Editing an antibody against UPF0349 protein SAUSA300_0842

The target is UPF0349 protein SAUSA300_0842 from Staphylococcus aureus: MNPIVEFCLSNMAKGGDYVFNQLENDPDVDVLEYGCLTHCGICSAGLYALVNGDIVEGDSPEELLQNIYAHIKETWIF

The starting antibody Fv, with each chain numbered sequentially, is: VH: QITLKESGPTLVKPTQTLTLTCTVSGFSLTDYGVNWIRQPPGKALEWLGVIARDGSVLYNAAFMSRLTITKDNSKNQVVLTMNNMDPVDTATYYCARSLSFKSFRDFAYWGQGTLVTVSS VL: DIQMTQSPSSLSASVGDRVTITCKASQDINTNLAWYQQKPGKAPKLLIYDASTRDTGVPDRFSGSGYGTDFTFTISSLQPEDIATYFCQQTYSYPLTFGQGTKLEIK

Here is the predicted structure of the unmutated complex.
């Protein structure tokens, strides 16, 4: 069962689109678009995604992608 | 069968507010986002915005000062409101649903569209 | 915003011909591109997504290819019912943007 990575719509324009599209190409990861993952509070705070419900942040799209994969490696048992 | 249908006025005067309703069937608004897209006569399609399954919205910055998208999940309705209409806003307006629930970006299901004319 | 530029703007071909339409993005969009068919007075119909994947029920004569900035849509053997305008759309980033279309006519 694949890890699930969820993206906030408002973060897409802040660079989340890059990360979303890179993960969409990975058959071992499921990605979803959401509007506001915690009802708008976190969506305004910066660049992030939810990885199996856990908040993962990055200072750049590339760093967010790295942090997502690091989180999966540390927490996901296939 | 998945359907979307736009309804509302077809003639609007300059400065007036346009309100269009997209009525959906065959899927739940709690599972899929709905997009609004318009096509001025003889011109390219323009994406206006999307309302996500959780009710959050994202607007095209070019329109966001005048644009509101809302929905009522129980009525299967998504509503577009656009203030201060101008003759350049004359277009066919469509609502559309994405191919899958995972992304709102590939428009597999479209309403038939409604032509809105803005003139005196 | 990502600009999508299609060529040609119009095209005339005979039944059985191979037809090729191109779409260029103003920046790298990887494979995040869709192709639509639009017949007069109708809404667009999704044919191809993710640059090369046909939607369900789309005939095999329709195909897409490309990555990065340069994309190609091909009809391998033109049929009379293929008279339409064809649009590309980038699915990479918001705002979502469309090419201006290619009007295809039968000679």
């Amino acid at each position: 069962m694949n890890p699930i990575v969820e993206f906030c719509l408002s973060n897409m324009a802040k660079g989340g689109d890059y990360v979303f599209n890179q993960l969409e190409n990975d058959p071992d990861v499921d990605v979803l678009e959401y509007g506001c993952l915690t009802h708008c509070g976190i969506c305004s705070a910066g660049l992030y995604a939810l990885v199996n419900g856990d908040i993962v942040e990055g200072d750049s799209p590339e760093e967010l992608l790295q942090n997502i994969y690091a989180h999966i490696k540390e927490t996901w048992i296939f | 069968q998945i359907t979307l249908k736009e309804s509302g006025p077809t003639l609007v005067k300059p400065t007036q507010t346009l309100t269009l309703t997209c009525t959906v069937s065959g899927f739940s608004l709690t599972d899929y986002g709905v997009n609004w897209i318009r096509q001025p006569p003889g011109k390219a399609l323009e994406w206006l915005g999307v309302i996500a399954r959780d009710g959050s919205v994202l607007y095209n910055a070019a329109f966001m000062s005048r644009l509101t998208i809302t929905k009522d999940n129980s009525k299967n309705q998504v509503v577009l409101t656009m203030n201060n209409m101008d003759p350049v806003d004359t277009a066919t307006y469509y609502c559309a649903r994405s191919l899958s629930f995972k992304s709102f970006r590939d428009f597999a299901y479209w309403g038939q569209g409604t032509l809105v004319t803005v003139s005196s | 915003d990502i600009q999508m530029t299609q060529s040609p703007s119009s095209l005339s071909a005979s039944v059985g011909d191979r037809v090729t339409i191109t779409c260029k993005a103003s920046q790298d969009i990887n494979t995040n591109l869709a192709w639509y068919q639009q017949k007069p007075g109708k809404a667009p119909k999704l044919l191809i997504y993710d640059a090369s994947t046909r939607d369900t029920g789309v005939p095999d004569r329709f195909s897409g290819s490309g990555y990065g900035t340069d994309f190609t849509f091909t009809i391998s053997s033109l049929q009379p019912e293929d008279i339409a305008t064809y649009f590309c759309q980038q699915t990479y980033s918001y705002p979502l943007t469309f090419g201006q279309g290619t009007k295809l006519e039968i000679k």

Nothing here was measured: all structures and effects on binding are computed predictions.

Heavy-chain Ser103 rests against target Phe20 and hydrogen-bonds to Glu33. How does Ser103→Thr alter the interaction?

Prediction: It leaves the interaction essentially unaltered. Threonine packs against both residues but lacks the hydrogen bond, perhaps an even trade. The starting design remains the template, the best design so far.

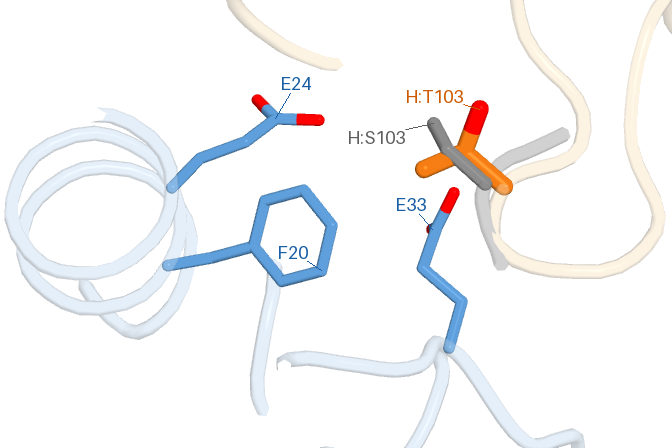
Heavy-chain Ser103→Thr, with the old side chain gray, the new one orange, and target Phe20, Glu24 and Glu33 blue. These views use one predicted model apiece and draw its polar contacts as dashes; the text goes by what most predictions agree on, which may be fewer bonds.

Heavy-chain Arg53 hydrogen-bonds to the target's Glu33 backbone and lies against Tyr34. Would the Arg53→Tyr variant bind more weakly than the template, or more strongly?

Prediction: Probably neither. The tyrosine cannot be placed with confidence, so its contacts offer no explanation. The template stands.

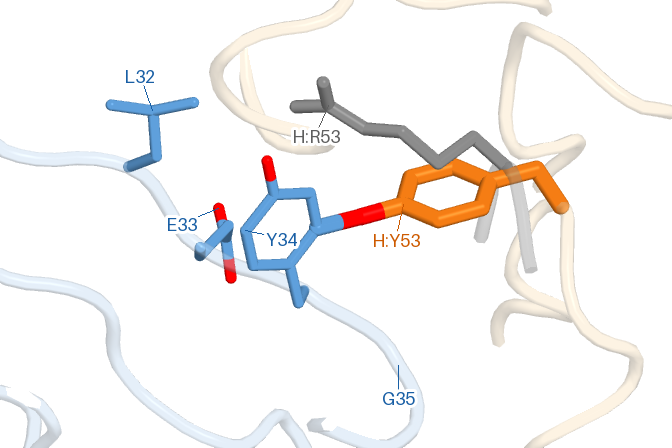
Heavy-chain Arg53→Tyr beside target Leu32, Glu33, Tyr34 and Gly35.

Heavy-chain Phe101 packs against target Leu32. Does Phe101→Lys enhance binding?

Prediction: No, binding is about the same. Lysine finds no lasting partner, which suggests that this hydrophobic contact contributes little. Phenylalanine stays.

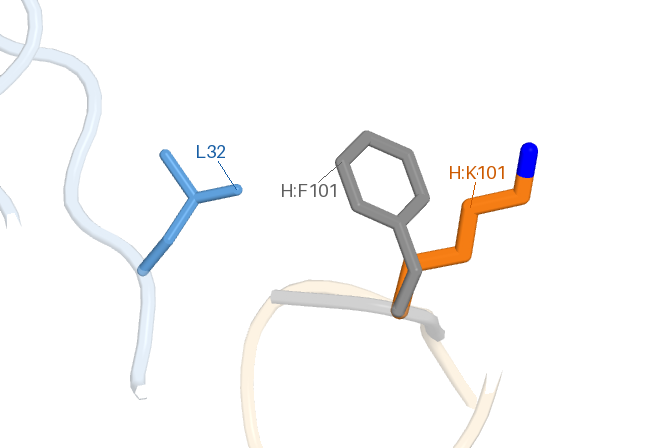
Heavy-chain Phe101→Lys beside target Leu32.

Light-chain Asn32, in CDR-L1, touches Asn21 on a target helix. How would binding shift with Asn32→Lys?

Prediction: It would probably strengthen. Lysine keeps that contact and adds a salt bridge to target Glu24 and a hydrogen bond to Asn25, which light-chain Asn30 now bonds to as well. A longer, positive side chain seems to suit this acidic spot. The variant becomes the template.

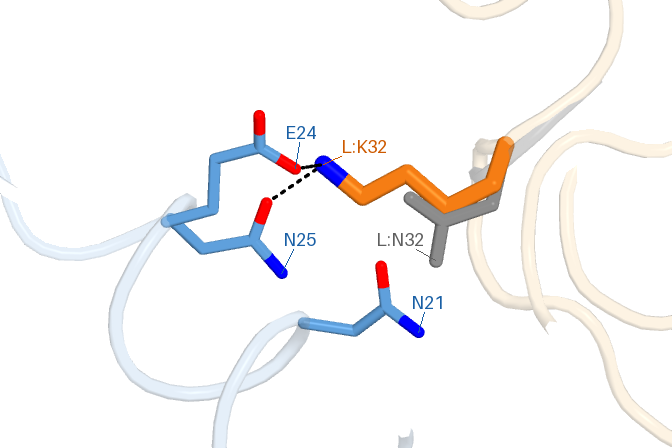
Light-chain Asn32→Lys with target Asn21, Glu24 and Asn25.

Heavy-chain Asp106, in CDR-H3, has no consistent contact with the target. Should Asp106→Lys go into affinity maturation?

Prediction: Yes, it seems to boost binding. Lysine forms another salt bridge to target Glu24. Light-chain Asp50 now sits near that glutamate too, so replacing an acid with a base plausibly eases a crowding of negative charges. The edit is carried forward.

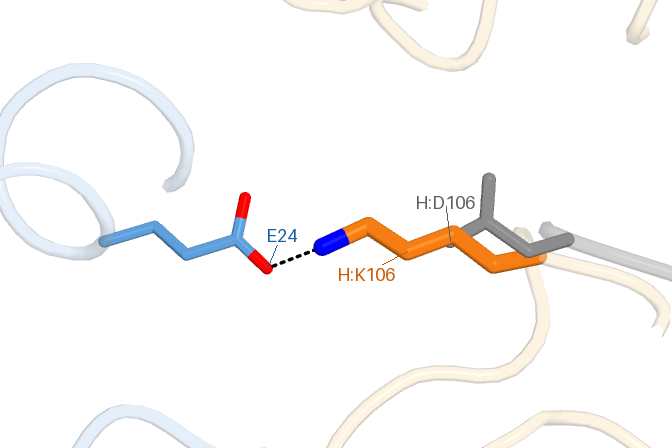
Heavy-chain Asp106→Lys with target Glu24.

Light-chain Thr31 only grazes target Asn25. What does Thr31→Asn do to the interaction?

Prediction: It makes little difference. The new asparagine hydrogen-bonds to Asn25, but light-chain Asn30 gives up its own bond there. One bond apparently substitutes for the other, and the template is unchanged.

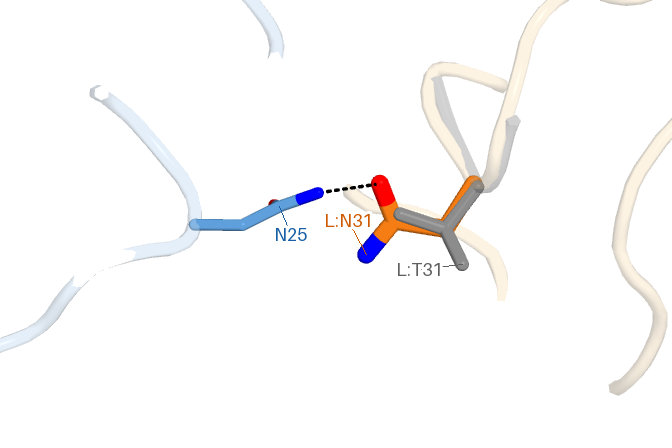
Light-chain Thr31→Asn near target Asn25.

Heavy-chain Asp54 touches target Gly35, while heavy-chain Phe104 packs against target Leu9 and Glu33 and bonds to the latter through its backbone. Would a variant with both Asp54→His and Phe104→Trp be weaker or stronger?

Prediction: Much weaker, most likely, so neither edit is kept. Histidine lies against target Tyr34 and Leu37, and tryptophan retains the phenylalanine's contacts. Added bulk may be the trouble, but the contacts do not show why, and neither edit can be blamed alone.

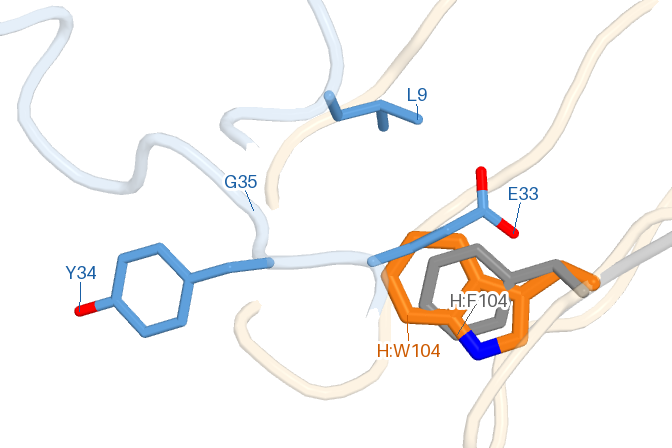
Heavy-chain Phe104→Trp with target Leu9, Glu33, Tyr34 and Gly35.

Heavy-chain Arg105 forms salt bridges with target Asp17 and Glu33 and leans on Phe20. Does Arg105→Ser improve binding?

Prediction: No, it reduces binding sharply. Serine has no stable hold on the target, and heavy-chain Ser103 loses its hydrogen bond to Glu33. A short, neutral side chain presumably cannot replace a charge that spans two acids. Arginine stays.

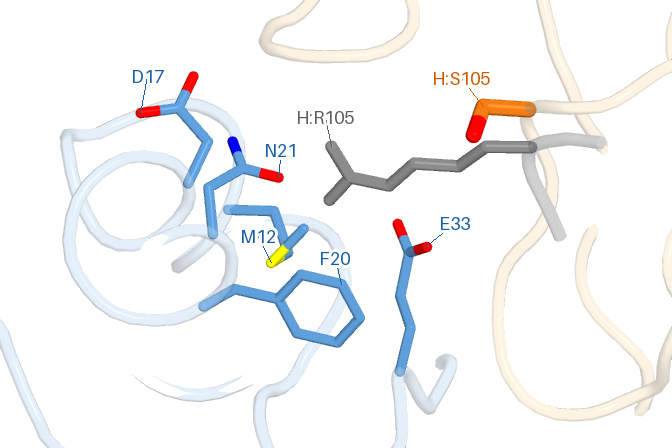
Heavy-chain Arg105→Ser among target Met12, Asp17, Phe20, Asn21 and Glu33.

In the current template, heavy-chain Ser103 makes just a hydrogen bond to target Glu33. How would binding shift with Ser103→Thr in this setting?

Prediction: It would probably not shift. Threonine keeps the bond this time and also packs against Glu33. Its extra methyl group seems tolerated but unneeded, so serine remains.

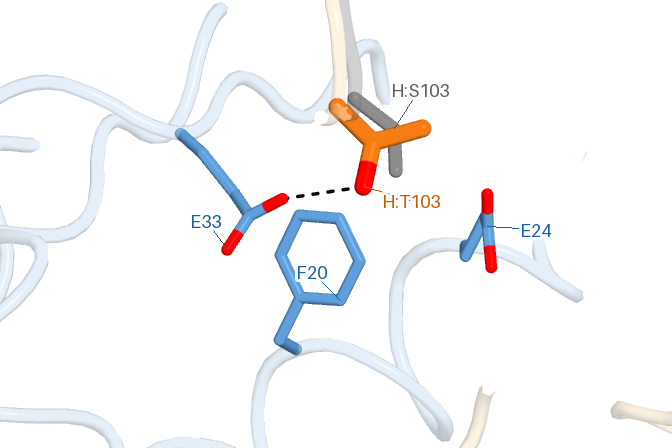
Heavy-chain Ser103→Thr near target Phe20, Glu24 and Glu33.

In CDR-H2, heavy-chain Arg53 now lacks a regular partner, and heavy-chain Ser56 touches target Gly35. Should Arg53→Tyr and Ser56→Gly go forward together?

Prediction: Yes, the pair seems to boost binding and joins the template. Tyrosine hydrogen-bonds to the target's Glu33 backbone and packs against Tyr34, while glycine only skims Leu9, Gly35 and Leu37. Heavy-chain Asp54 gains a bond to the target's Leu37 backbone, and heavy-chain Phe104 reaches Tyr34. Glycine may let the loop settle closer, though this variant cannot separate the two edits.

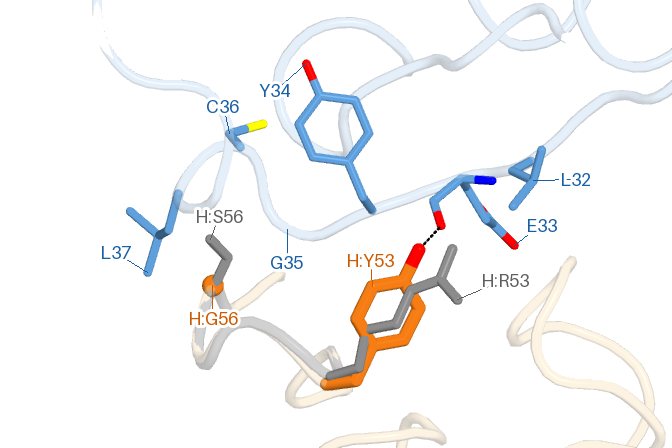
Heavy-chain Arg53→Tyr and Ser56→Gly along target Leu32 through Leu37.

Light-chain Lys32 touches target Asn21, pairs with Glu24 and hydrogen-bonds to Asn25. How does the reversion Lys32→Asn alter the interaction?

Prediction: The interaction is diminished. Asparagine only brushes Asn21 and Glu24, supporting the idea that reach and charge matter here. Lysine stays.

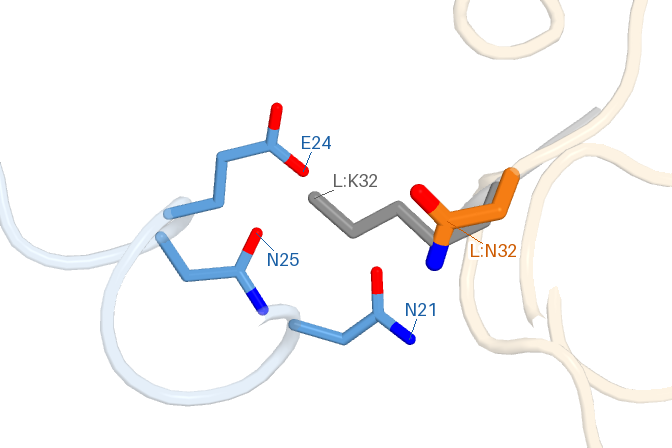
Light-chain Lys32→Asn with target Asn21, Glu24 and Asn25.

Heavy-chain Phe104 now sits against target Leu9, Glu33 and Tyr34. Would the Phe104→Tyr variant bind less tightly or more tightly?

Prediction: Probably neither; the two are roughly equal. Tyrosine adds a hydrogen bond to the Glu33 backbone but loses touch with Tyr34, and heavy-chain Tyr53 drops its own bond to that backbone. The changes appear to cancel, and the template stands.

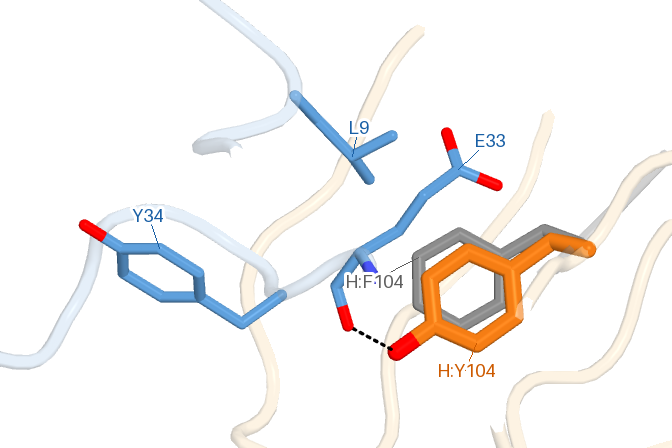
Heavy-chain Phe104→Tyr with target Leu9, Glu33 and Tyr34.

Heavy-chain Val50 scarcely reaches target Leu9. Does Val50→Trp enhance binding?

Prediction: No, it greatly reduces binding. Tryptophan packs against target Leu9 and Glu33, but heavy-chain Phe104 now meets target Phe20, Glu24 and Val31, and heavy-chain Lys102 loses its salt bridge to target Asp30. The large ring probably pushes CDR-H3 out of its usual fit. Valine is retained.

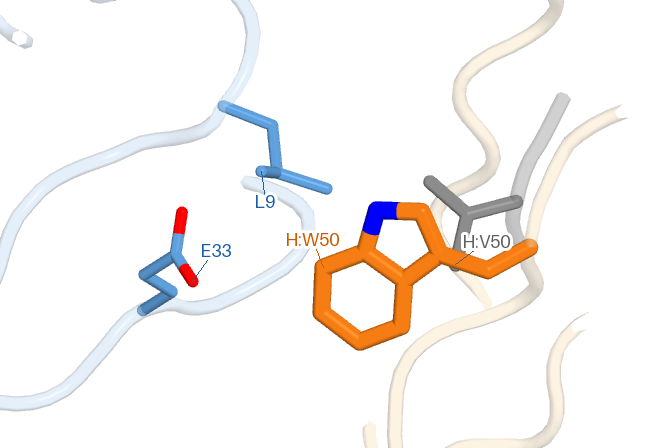
Heavy-chain Val50→Trp near target Leu9 and Glu33.

Heavy-chain Tyr53 bonds to the target's Glu33 backbone and rests on Tyr34. How would binding respond to Tyr53→Arg, with heavy-chain Gly56 left in place?

Prediction: It would probably hold steady. Arginine keeps the backbone bond without the Tyr34 packing. Since this exchange is neutral in both directions, Ser56→Gly is the likelier source of the earlier pair's gain. The template keeps tyrosine.

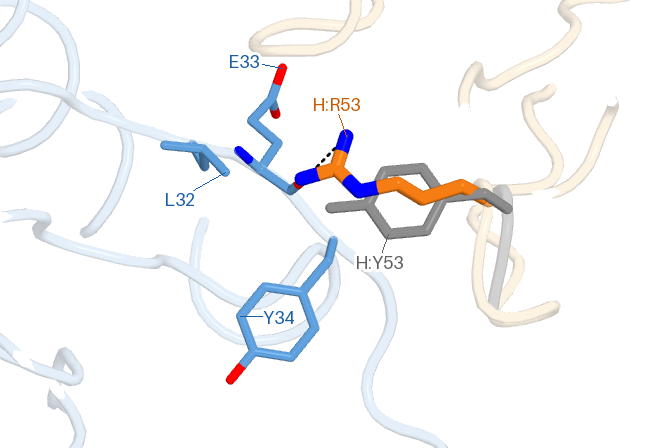
Heavy-chain Tyr53→Arg beside target Leu32, Glu33 and Tyr34.

Heavy-chain Asp54 hydrogen-bonds along the target's loop backbone from Gly35 to Thr38, and light-chain Lys32 engages target Asn21, Glu24 and Asn25. Do Asp54→Phe and Lys32→Ile belong together in affinity maturation?

Prediction: No, they seem to undermine binding badly and are dropped. Neither new residue can be positioned reliably. Hydrophobic side chains cannot supply the old polar bonds, a plausible cause, but each edit's share of the loss is unknown.

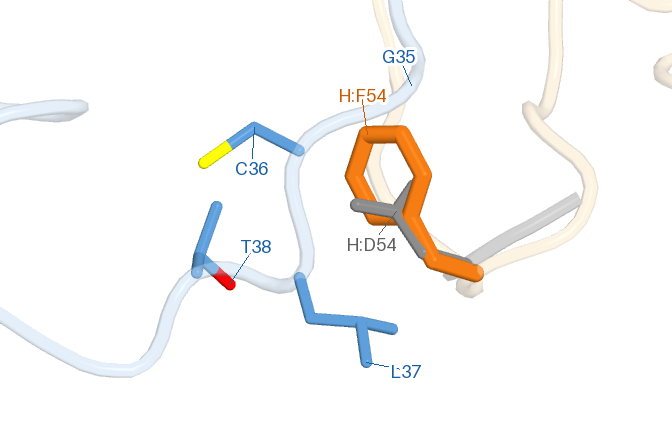
Heavy-chain Asp54→Phe near target Gly35 through Thr38, with the old binder laid onto the new pose.

Light-chain Lys32 holds its salt bridge to target Glu24 alongside contacts with Asn21 and Asn25. What does Lys32→Tyr do to the interaction?

Prediction: The interaction is greatly diminished. Tyrosine hydrogen-bonds to Asn25 and the Asn21 backbone but cannot form the salt bridge. Heavy-chain Phe101, Lys102 and Ser103 also lose contacts, so the ring may disturb the wider fit. The template is unchanged.

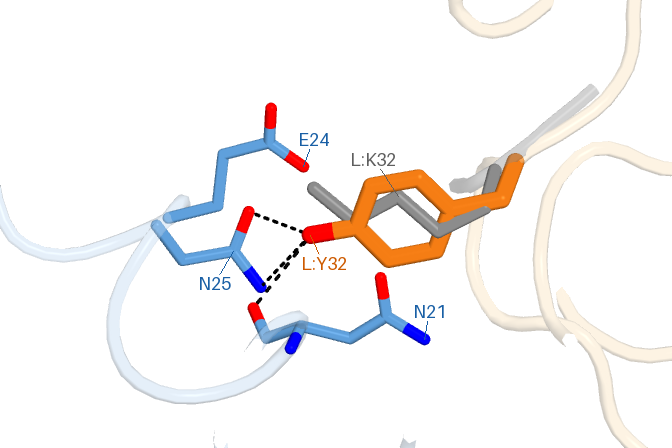
Light-chain Lys32→Tyr with target Asn21, Glu24 and Asn25.

Heavy-chain Asp54 bonds to the backbone of target Gly35, Cys36, Leu37 and Thr38. Would the Asp54→Glu variant be weaker than the template, or stronger?

Prediction: Roughly equal, most likely. Glutamate keeps the bonds to Gly35 and Cys36 and lies against target Tyr34, Gly35 and Leu37. New packing perhaps offsets the lost bonds. Aspartate stays.

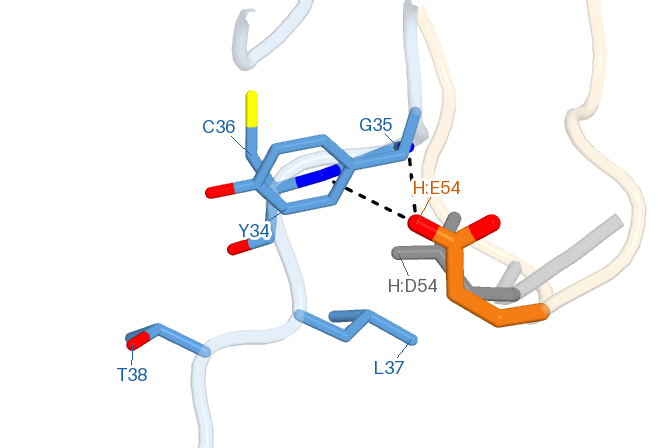
Heavy-chain Asp54→Glu along target Tyr34 through Thr38.

Light-chain Lys32 presents its positive charge to target Glu24, flanked by Asn21 and Asn25. Does Lys32→Arg enhance binding?

Prediction: No, it reduces binding, and lysine is kept. Arginine reaches all three residues and preserves the salt bridge, but heavy-chain Lys106 loses its own bridge to Glu24, and light-chain Asn30 its bond to Asn25. The broader guanidinium group may crowd out these neighbors.

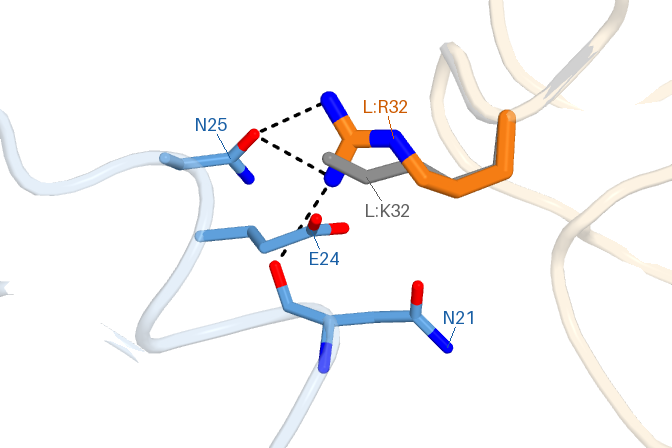
Light-chain Lys32→Arg with target Asn21, Glu24 and Asn25.

The best design carries light-chain Asn32→Lys and heavy-chain Arg53→Tyr, Ser56→Gly and Asp106→Lys. It is predicted to bind far better than the starting antibody, with a confidently modelled interface.

Its sequence is: VH: QITLKESGPTLVKPTQTLTLTCTVSGFSLTDYGVNWIRQPPGKALEWLGVIAYDGGVLYNAAFMSRLTITKDNSKNQVVLTMNNMDPVDTATYYCARSLSFKSFRKFAYWGQGTLVTVSS VL: DIQMTQSPSSLSASVGDRVTITCKASQDINTKLAWYQQKPGKAPKLLIYDASTRDTGVPDRFSGSGYGTDFTFTISSLQPEDIATYFCQQTYSYPLTFGQGTKLEIK

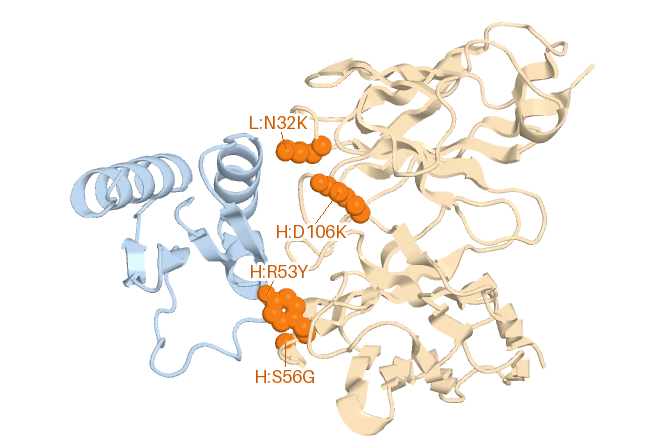
The final complex, with the target pale blue, the binder pale orange, and side chains that differ from the start as orange spheres.

Against this target, the predictions favor well-placed positive charges. Heavy-chain Arg105 spans target Asp17 and Glu33, heavy-chain Lys102 meets target Asp30, and lysines at light-chain 32 and heavy-chain 106 share target Glu24. Shape seems to count as well, since even arginine falls short of lysine at light-chain 32.

Along the target's loop from Gly35 to Thr38, they favor glycine at heavy-chain 56 and accept either acid at heavy-chain 54 to bond with the backbone. Phenylalanine or tyrosine at heavy-chain 104 covers target Leu9 and Glu33, as does the untested light-chain Tyr94. Heavy-chain 53, 101 and 103 and light-chain 31 tolerate the alternatives tried.

The predictions argue against cutting heavy-chain Arg105 down to serine and against large rings at heavy-chain 50 or light-chain 32. Rings at heavy-chain 54 and tryptophan at heavy-chain 104 are suspect, though tried only in paired edits. A new contact is expected to help most when the contacts around it survive.